Substitutions in a nanobody directed at a YCII-related protein

A helix-borne arginine is the landmark of the site studied here, on a YCII-related domain-containing protein from Sphingomonadales. Beside the helix runs a strand in which charged and hydrophobic residues alternate. The binder is a 126-residue nanobody. All structures and binding effects below come from computation and have yet to be confirmed by experiment.

Target sequence: MTQKLFAIVAHDNPGGSAARKQYRDGHLDHFRQIASSIAVAGPLIDGNGDSAGSLIIVKADSARAALQLLDGDPFVSKGVWSEFDVKAFKAASGEWV

Starting nanobody: QVQLQESGGGLVQAGGSLRLSCAASGGISKVKIIAWFRQAPGKAREFAAGIFTDVDETDYEDSVKGRFTISRDNAKNTMYLQMNSLKPEDTAVYYCAAGNIRRGIATLDLNSDAYWGKGTQVTVSS

A model of the two together, with the target as the first chain:
Amino acid sequence: MTQKLFAIVAHDNPGGSAARKQYRDGHLDHFRQIASSIAVAGPLIDGNGDSAGSLIIVKADSARAALQLLDGDPFVSKGVWSEFDVKAFKAASGEWV
Amino acid sequence: QVQLQESGGGLVQAGGSLRLSCAASGGISKVKIIAWFRQAPGKAREFAAGIFTDVDETDYEDSVKGRFTISRDNAKNTMYLQMNSLKPEDTAVYYCAAGNIRRGIATLDLNSDAYWGKGTQVTVSS
């Protein structure tokens, strides 16, 4: 078995779309730095087609370690994301697009 | 509204043990972190131990790791802190807390919408 997987749902603050644009480059730089730990990541889209958060599935040994992977991301430090949910994840079926 | 009530504090000699309990009552809220914090005289309130509830994983501040064990009984809506090998520096008011994962390192970032108990005094004598 490979390393454990954790699914993180990061929820955008109100006004998050503008802040996402402002900090996008720093966010992408951080994700390149942790790329080997990411199984898949991307924005979550609301009913209007706008970003409302992110789903981030990572390889980590614990929920704390999974969340700590995000610590260098300006989306954390600049408040693009307000709140997080974390769950253990087991990849059972499906394919990525 | 959730109310938290600690019990089990008291005076104990160094090397002794205590078991703290935190009973929850009131409304039904599903929180993401339940934790014990402590505040020594003249110091800031500090994280001691916690549980990520969705994954049932524990976390400990380094100075208590191996001596303290956090646990919970969901049927009784109660959280526990078993404290072994107590030292005088463990003397503090111990608070139970419950809340959500916010900005920063989530296990340690309980915000203003967290629920807090009133605290229970633990005194460890030499």

Numbering is sequential along each chain. In the starting model, the binder's CDR2 loop spans the target from R64 to K87, CDR3 meets target L67, E83 and F84, and CDR1 reaches target D85. Every substitution is in the binder, and each variant is built on and compared with the working design, the best so far.

(1) E57Y+R102W is computed to be unfavorable. In CDR2, E57 lies against target F6 and S62 and hydrogen-bonds to the backbone of A63, while R102 in CDR3 forms a salt bridge with target E83. The variant yields no reliable complex. The aromatic rings cannot reproduce these charged interactions, but either substitution could be responsible, and neither is kept.

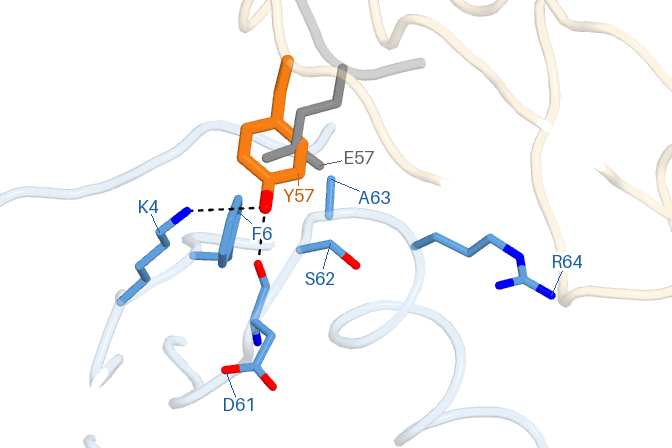
E57Y is shown near target F6, S62 and A63, with the old side chain gray, the new one orange and target residues blue. Here and below, any dashes link polar atoms that lie close in one sampled model; the description keeps to bonds found in a majority of the models.

(2) With N100R+G104I+A106G, all in CDR3, computed binding goes up. R100 keeps the asparagine's contact with target E83 and adds a salt bridge, while R102 loses its own bridge to that residue. G104 only grazes target V76, whereas I104 rests on target L67. A106 has no stable partner, but G106 makes a backbone hydrogen bond to target R64. Charge pairing, hydrophobic contact and a closer backbone approach may all contribute. This variant becomes the working design.

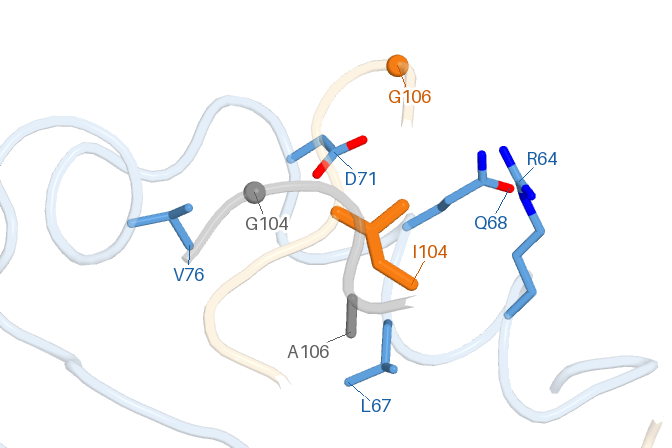
G104I and A106G are shown with target R64, L67 and V76.

(3) K32H+D59W is predicted to be very harmful. K32 in CDR1 forms a salt bridge with target D85, and D59 in CDR2 forms one with target R64. Histidine is shorter than lysine and mostly uncharged, and tryptophan is bulky and neutral. Either change could explain why the variant cannot be placed on the target with confidence. Both are discarded.

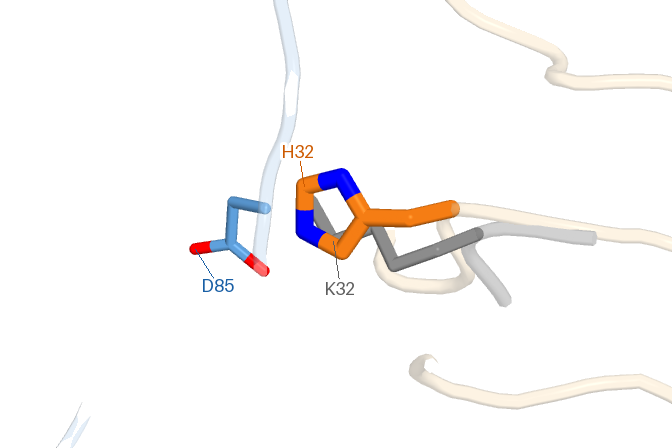
K32H is shown beside target D85.

(4) I104G+I105P is predicted to be harmless, with no clear gain. Glycine at 104 gives up the contact with target L67, but proline at 105 extends that position's reach from target V76 alone to L67 and F84 as well. The binder's G106 backbone also gains a hydrogen bond to target D71. The proline seems to make up for the lost isoleucine at 104. The working design is unchanged.

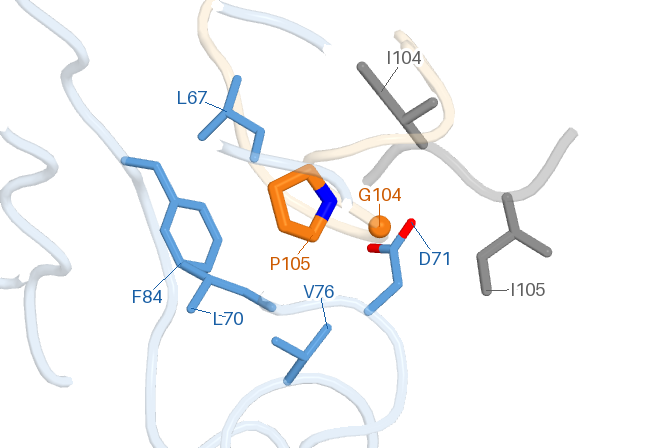
I104G and I105P are shown near target L67, V76 and F84, with the old binder laid onto the new pose.

(5) Computed binding goes down sharply with E57Q+R102S+I105T, and the working design stays. R102 is only marginally engaged at this stage, but I105 touches target V76, and threonine would make that contact more polar. Glutamine keeps the shape of E57 without its charge, which may weaken the hydrogen bond to the backbone of target A63. No dependable bound model emerges to separate these possibilities.

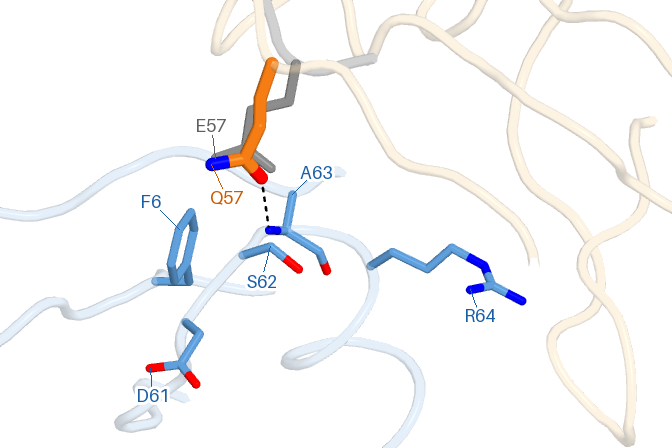
E57Q is shown with target F6, S62, A63 and R64.

(6) D54N alone is computed to be strongly unfavorable. D54, in CDR2, lies against target K87 and forms a salt bridge with it. Asparagine is almost the same size, yet the variant has no trustworthy binding mode, which suggests that the negative charge is what matters. The aspartate is retained.

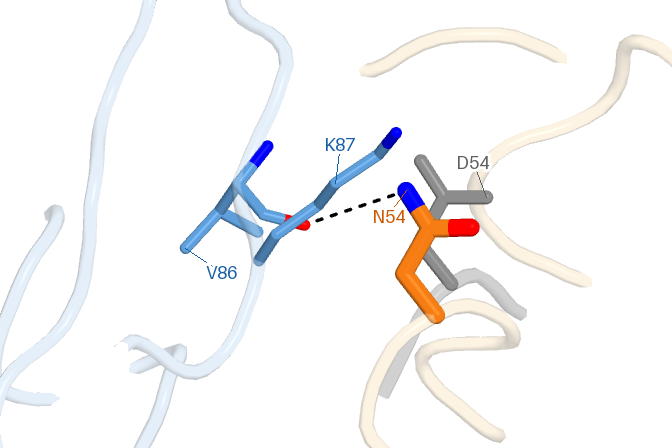
D54N is shown beside target V86 and K87.

(7) For I101T+R103Y+I105V, the predicted effect is severely harmful. I101 sits against target L67 and makes a backbone-to-backbone hydrogen bond with target F84, tying CDR3 to the strand. Threonine could keep that bond but would offer less hydrophobic surface. Valine shortens the side chain touching target V76, and tyrosine replaces an arginine that only brushes the target. The complex becomes too uncertain to single out a cause, and the set is dropped.

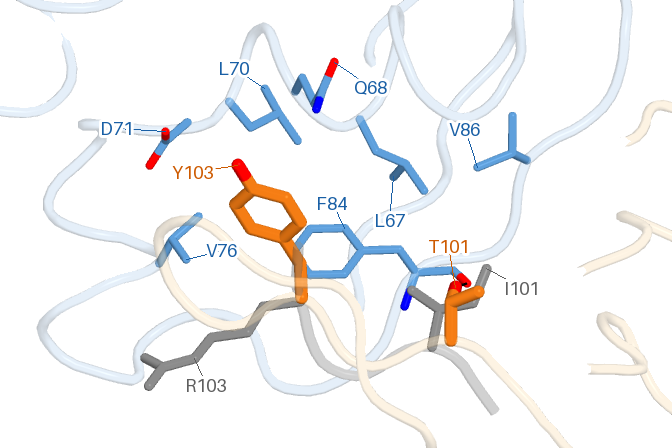
I101T and R103Y are shown among target L67, D71, V76 and F84.

(8) D54G+E57P sends computed binding far down and is set aside. Glycine removes the carboxylate that pairs with target K87, and proline removes the one that bonds to the backbone of target A63. Proline may also distort CDR2. No credible pose remains, although variant 6 suggests that the loss of D54 could be enough by itself.

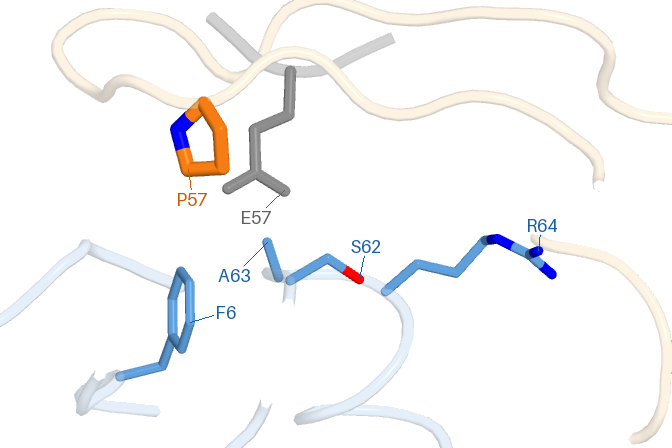
E57P is shown near target F6, S62, A63 and R64.

(9) V55L+I101L+R103G is predicted to be harmful. V55, in CDR2, nestles against target K87 and A88, and I101 against target L67. Leucine keeps both positions hydrophobic but moves the branch point outward, which may spoil a close fit, while glycine at 103 may loosen CDR3. These explanations are tentative because the variant docks unreliably. It is not carried forward.

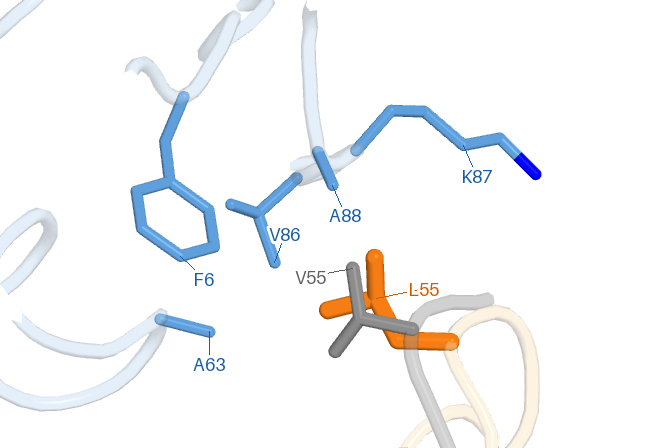
V55L is shown with target V86, K87 and A88.

(10) D54K is computed to be highly unfavorable. It replaces the salt-bridge partner of target K87 with another positive charge, and the model no longer settles on a bound arrangement. Repulsion is plausible, but neutral asparagine also fares badly, so loss of the acid is the simpler explanation. D54 stays.

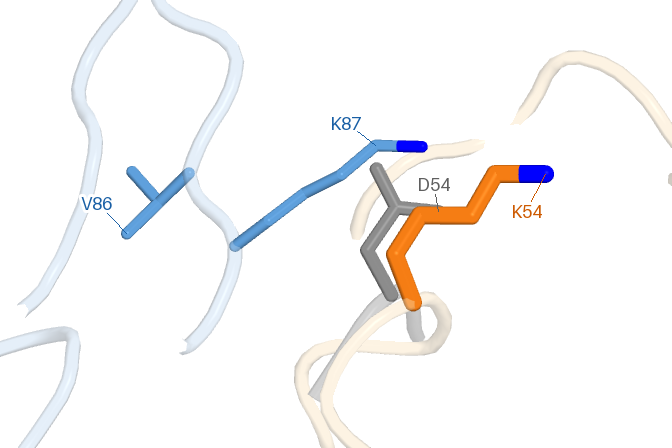
D54K is shown next to target V86 and K87.

(11) D59T+I105P is predicted to be helpful. T59 still lies against target R64, with a hydrogen bond in place of the salt bridge. Binder E61 now supplies a salt bridge to that arginine, and binder E57 gains a hydrogen bond to its backbone. P105 keeps the contact with target V76 and adds D71, perhaps also stiffening CDR3. There are costs: K32 loses its bridge to target D85, E57 leaves target F6, I104 leaves target L67, and R103 comes near the similarly charged target R64. The benefit cannot be assigned to either substitution, and both enter the working design.

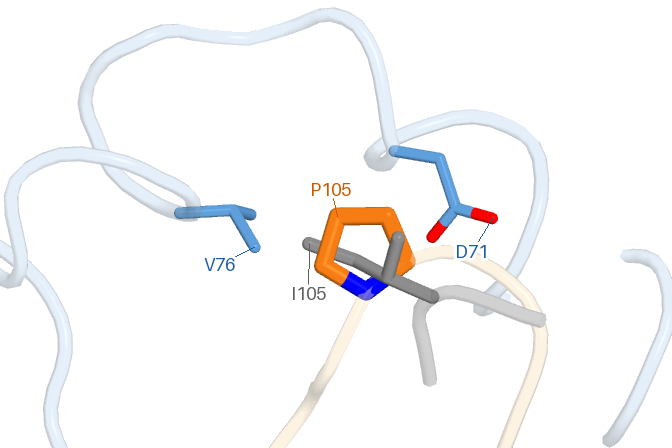
I105P is shown against target D71 and V76.

(12) Under R100N+P105I+G106A, which restores three starting residues, computed binding goes down. N100 hydrogen-bonds to target E83 but cannot form a salt bridge. I105 touches target D71 without reaching V76, and A106 loses the backbone hydrogen bond that glycine makes to D71. Binder I101 and R103 also slip off target F84 and L67, respectively. New contacts from I104 to target L67 and Q68 apparently do not compensate, so the working design stands.

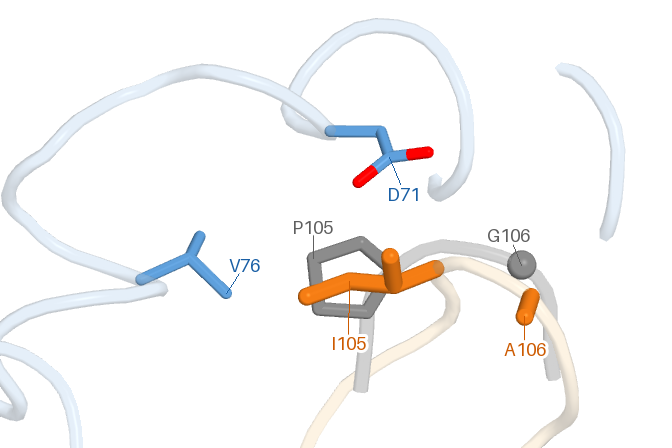
P105I and G106A are shown with target D71 and V76.

(13) K32R+R100Y+G106S is computed to be very unfavorable and is rejected. Arginine keeps a positive charge beside target D85, though with more bulk than K32. Tyrosine cannot maintain the salt bridge from R100 to target E83, and serine adds a side chain where the G106 backbone bonds to target D71. The last two changes echo variant 12, but without a well-defined complex their roles remain uncertain.

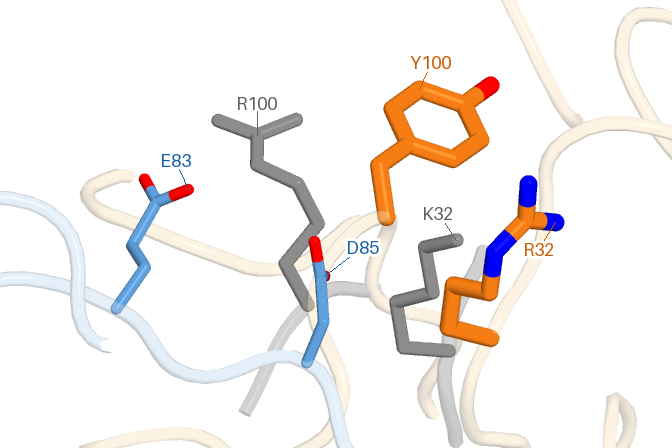
K32R and R100Y are shown near target D85 and E83, with the variant laid onto the earlier design's pose.

(14) The combination F52L+D54Y+I101V is predicted to do considerable harm. F52, in CDR2, covers target A63, R64 and L67, and I101 contacts target L67 and F84. Smaller side chains at both positions would thin this hydrophobic cluster, while tyrosine removes the charge facing target K87. No convincing pose is found, and the loss of D54 prevents a separate judgment on the other two substitutions. None is adopted.

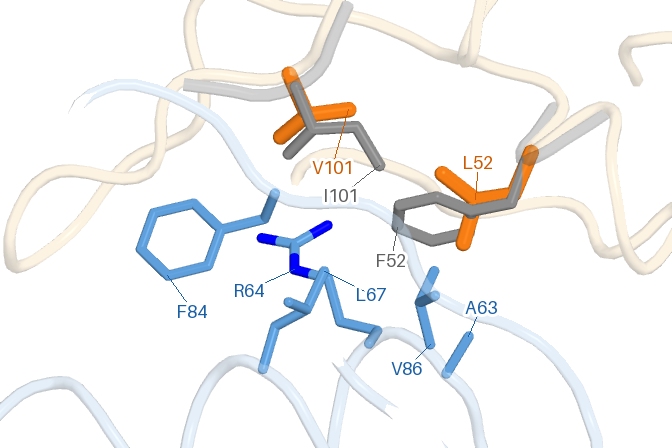
F52L and I101V are shown with target A63, R64, L67 and F84, the variant being laid onto the earlier design's pose.

(15) With D54V+L108I, computed binding drops steeply. Valine cannot form a salt bridge with target K87, and isoleucine reshapes the CDR3 side chain that leans on target R64. The variant's position on the target is unresolved. Since the result matches the other replacements of D54, it says little about L108I. Both original residues remain.

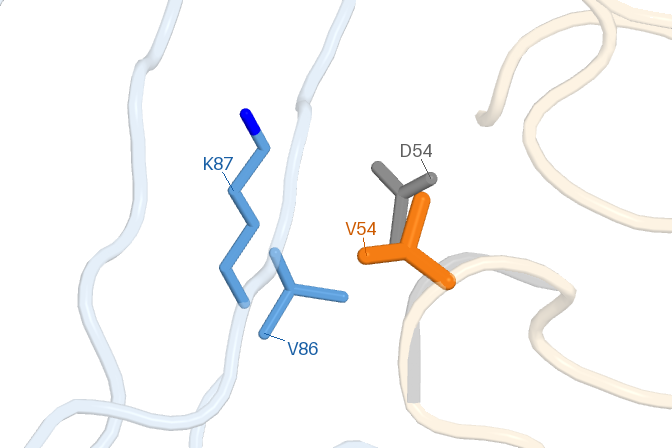
D54V is shown beside target V86 and K87.

(16) R103D on its own is predicted to be very harmful. In the current working design, R103 stretches across target L67, Q68, V76 and F84 and forms a salt bridge with target D71. Aspartate would relieve any repulsion from target R64, but it is too short to cover that surface and would bring a negative charge toward D71. Those costs probably explain the lack of a reliable complex, and the arginine is kept.

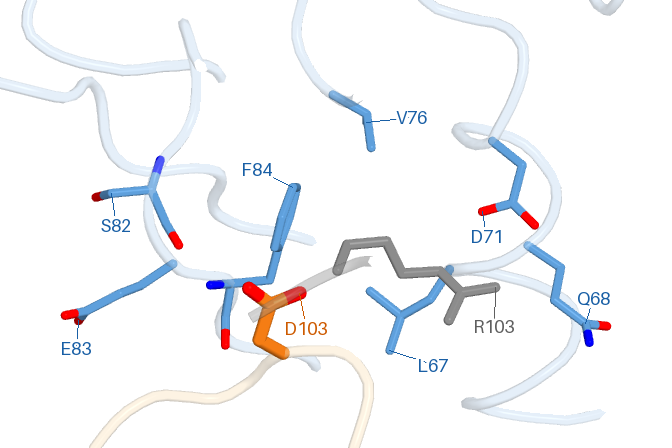
R103D is shown among target L67, D71, V76 and F84, with the variant laid onto the earlier design's pose.

(17) V55E is computed to be markedly unfavorable. Glutamate might in principle pair with target K87, but it gives up the valine's compact contact with K87 and A88, and no bound state is modelled with confidence. Together with the leucine in variant 9, this suggests that the position suits a small hydrophobic side chain. V55 is retained.

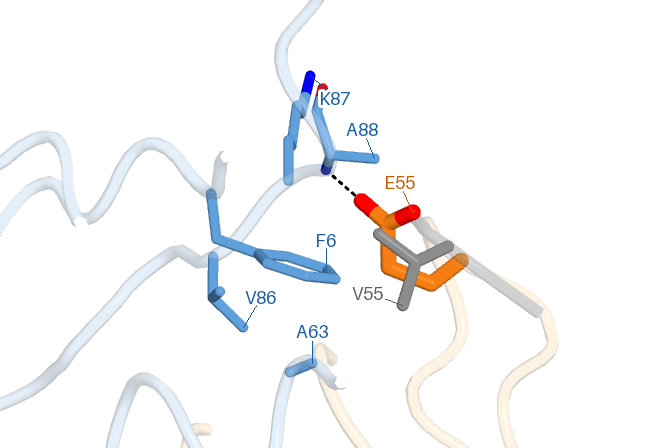
V55E is shown with target V86, K87 and A88.

(18) With D113F, computed binding goes up. Neither residue at this CDR3 position makes a lasting contact with the target, so direct contacts do not explain the gain. Elsewhere, K32 regains its salt bridge with target D85, R102 settles against target E83, and K32 and R103 move clear of the positive target residues K87 and R64. F52, however, loses target A63, and D54 approaches the acidic target D85. An indirect effect on loop shape is possible. The substitution joins the working design.

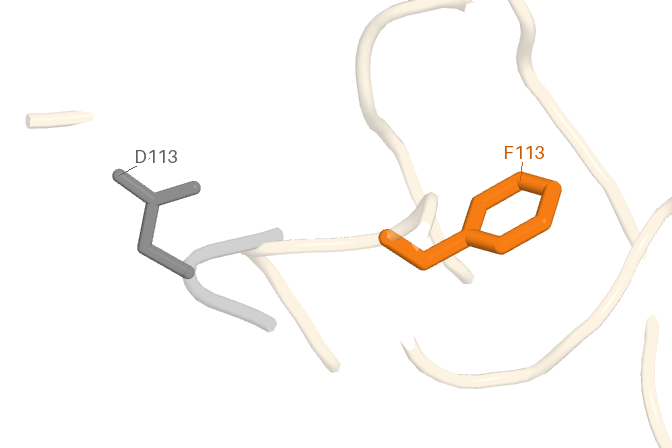
D113F is shown with the old binder laid onto the new pose, and no target residue is close enough to be drawn.

The best design overall carries D59T+N100R+G104I+I105P+A106G+D113F. Its interface is modelled with confidence, and its predicted binding is far better than that of the starting nanobody.

Final nanobody: QVQLQESGGGLVQAGGSLRLSCAASGGISKVKIIAWFRQAPGKAREFAAGIFTDVDETTYEDSVKGRFTISRDNAKNTMYLQMNSLKPEDTAVYYCAAGRIRRIPGTLDLNSFAYWGKGTQVTVSS

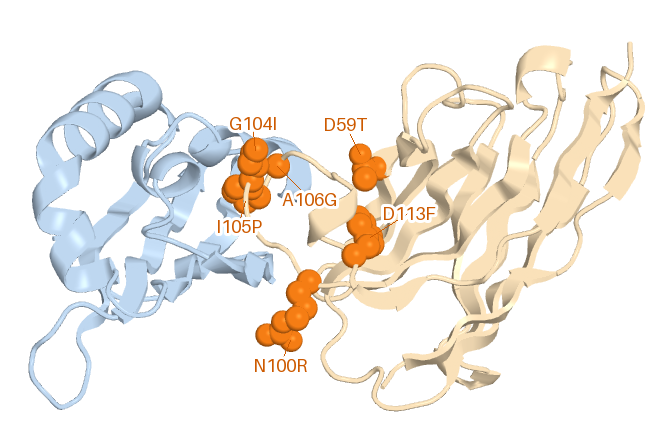
The whole final complex is shown with the target pale blue, the binder pale orange and the side chains that differ from the start as orange spheres.

Along the target strand, the predictions favor complementary charges: binder R100 and R102 at target E83, K32 at target D85, and D54 beside target K87. Every variant lacking D54 fares much worse, although the final model shows it touching K87 without a salt bridge. Its neighbor at 55 is best left as a compact valine against target K87 and A88.

At the hydrophobic patch of target L67, V76 and F84, the predictions favor nonpolar side chains, supplied by binder F52, I101, I104 and P105, with the I101 backbone bonded to the strand. Glycine at 106 appears to let the binder's backbone reach target R64 and D71, and binder T107 also bonds to D71. Target R64 accepts a small hydrogen-bonding partner, T59, with F52 and L108 alongside, while binder E57 engages the backbone of target A63. Most of these preferences rest on combined substitutions. The clearest changes to avoid, each predicted to be harmful alone, are removing the negative charge at 54 and introducing one at 55 or 103.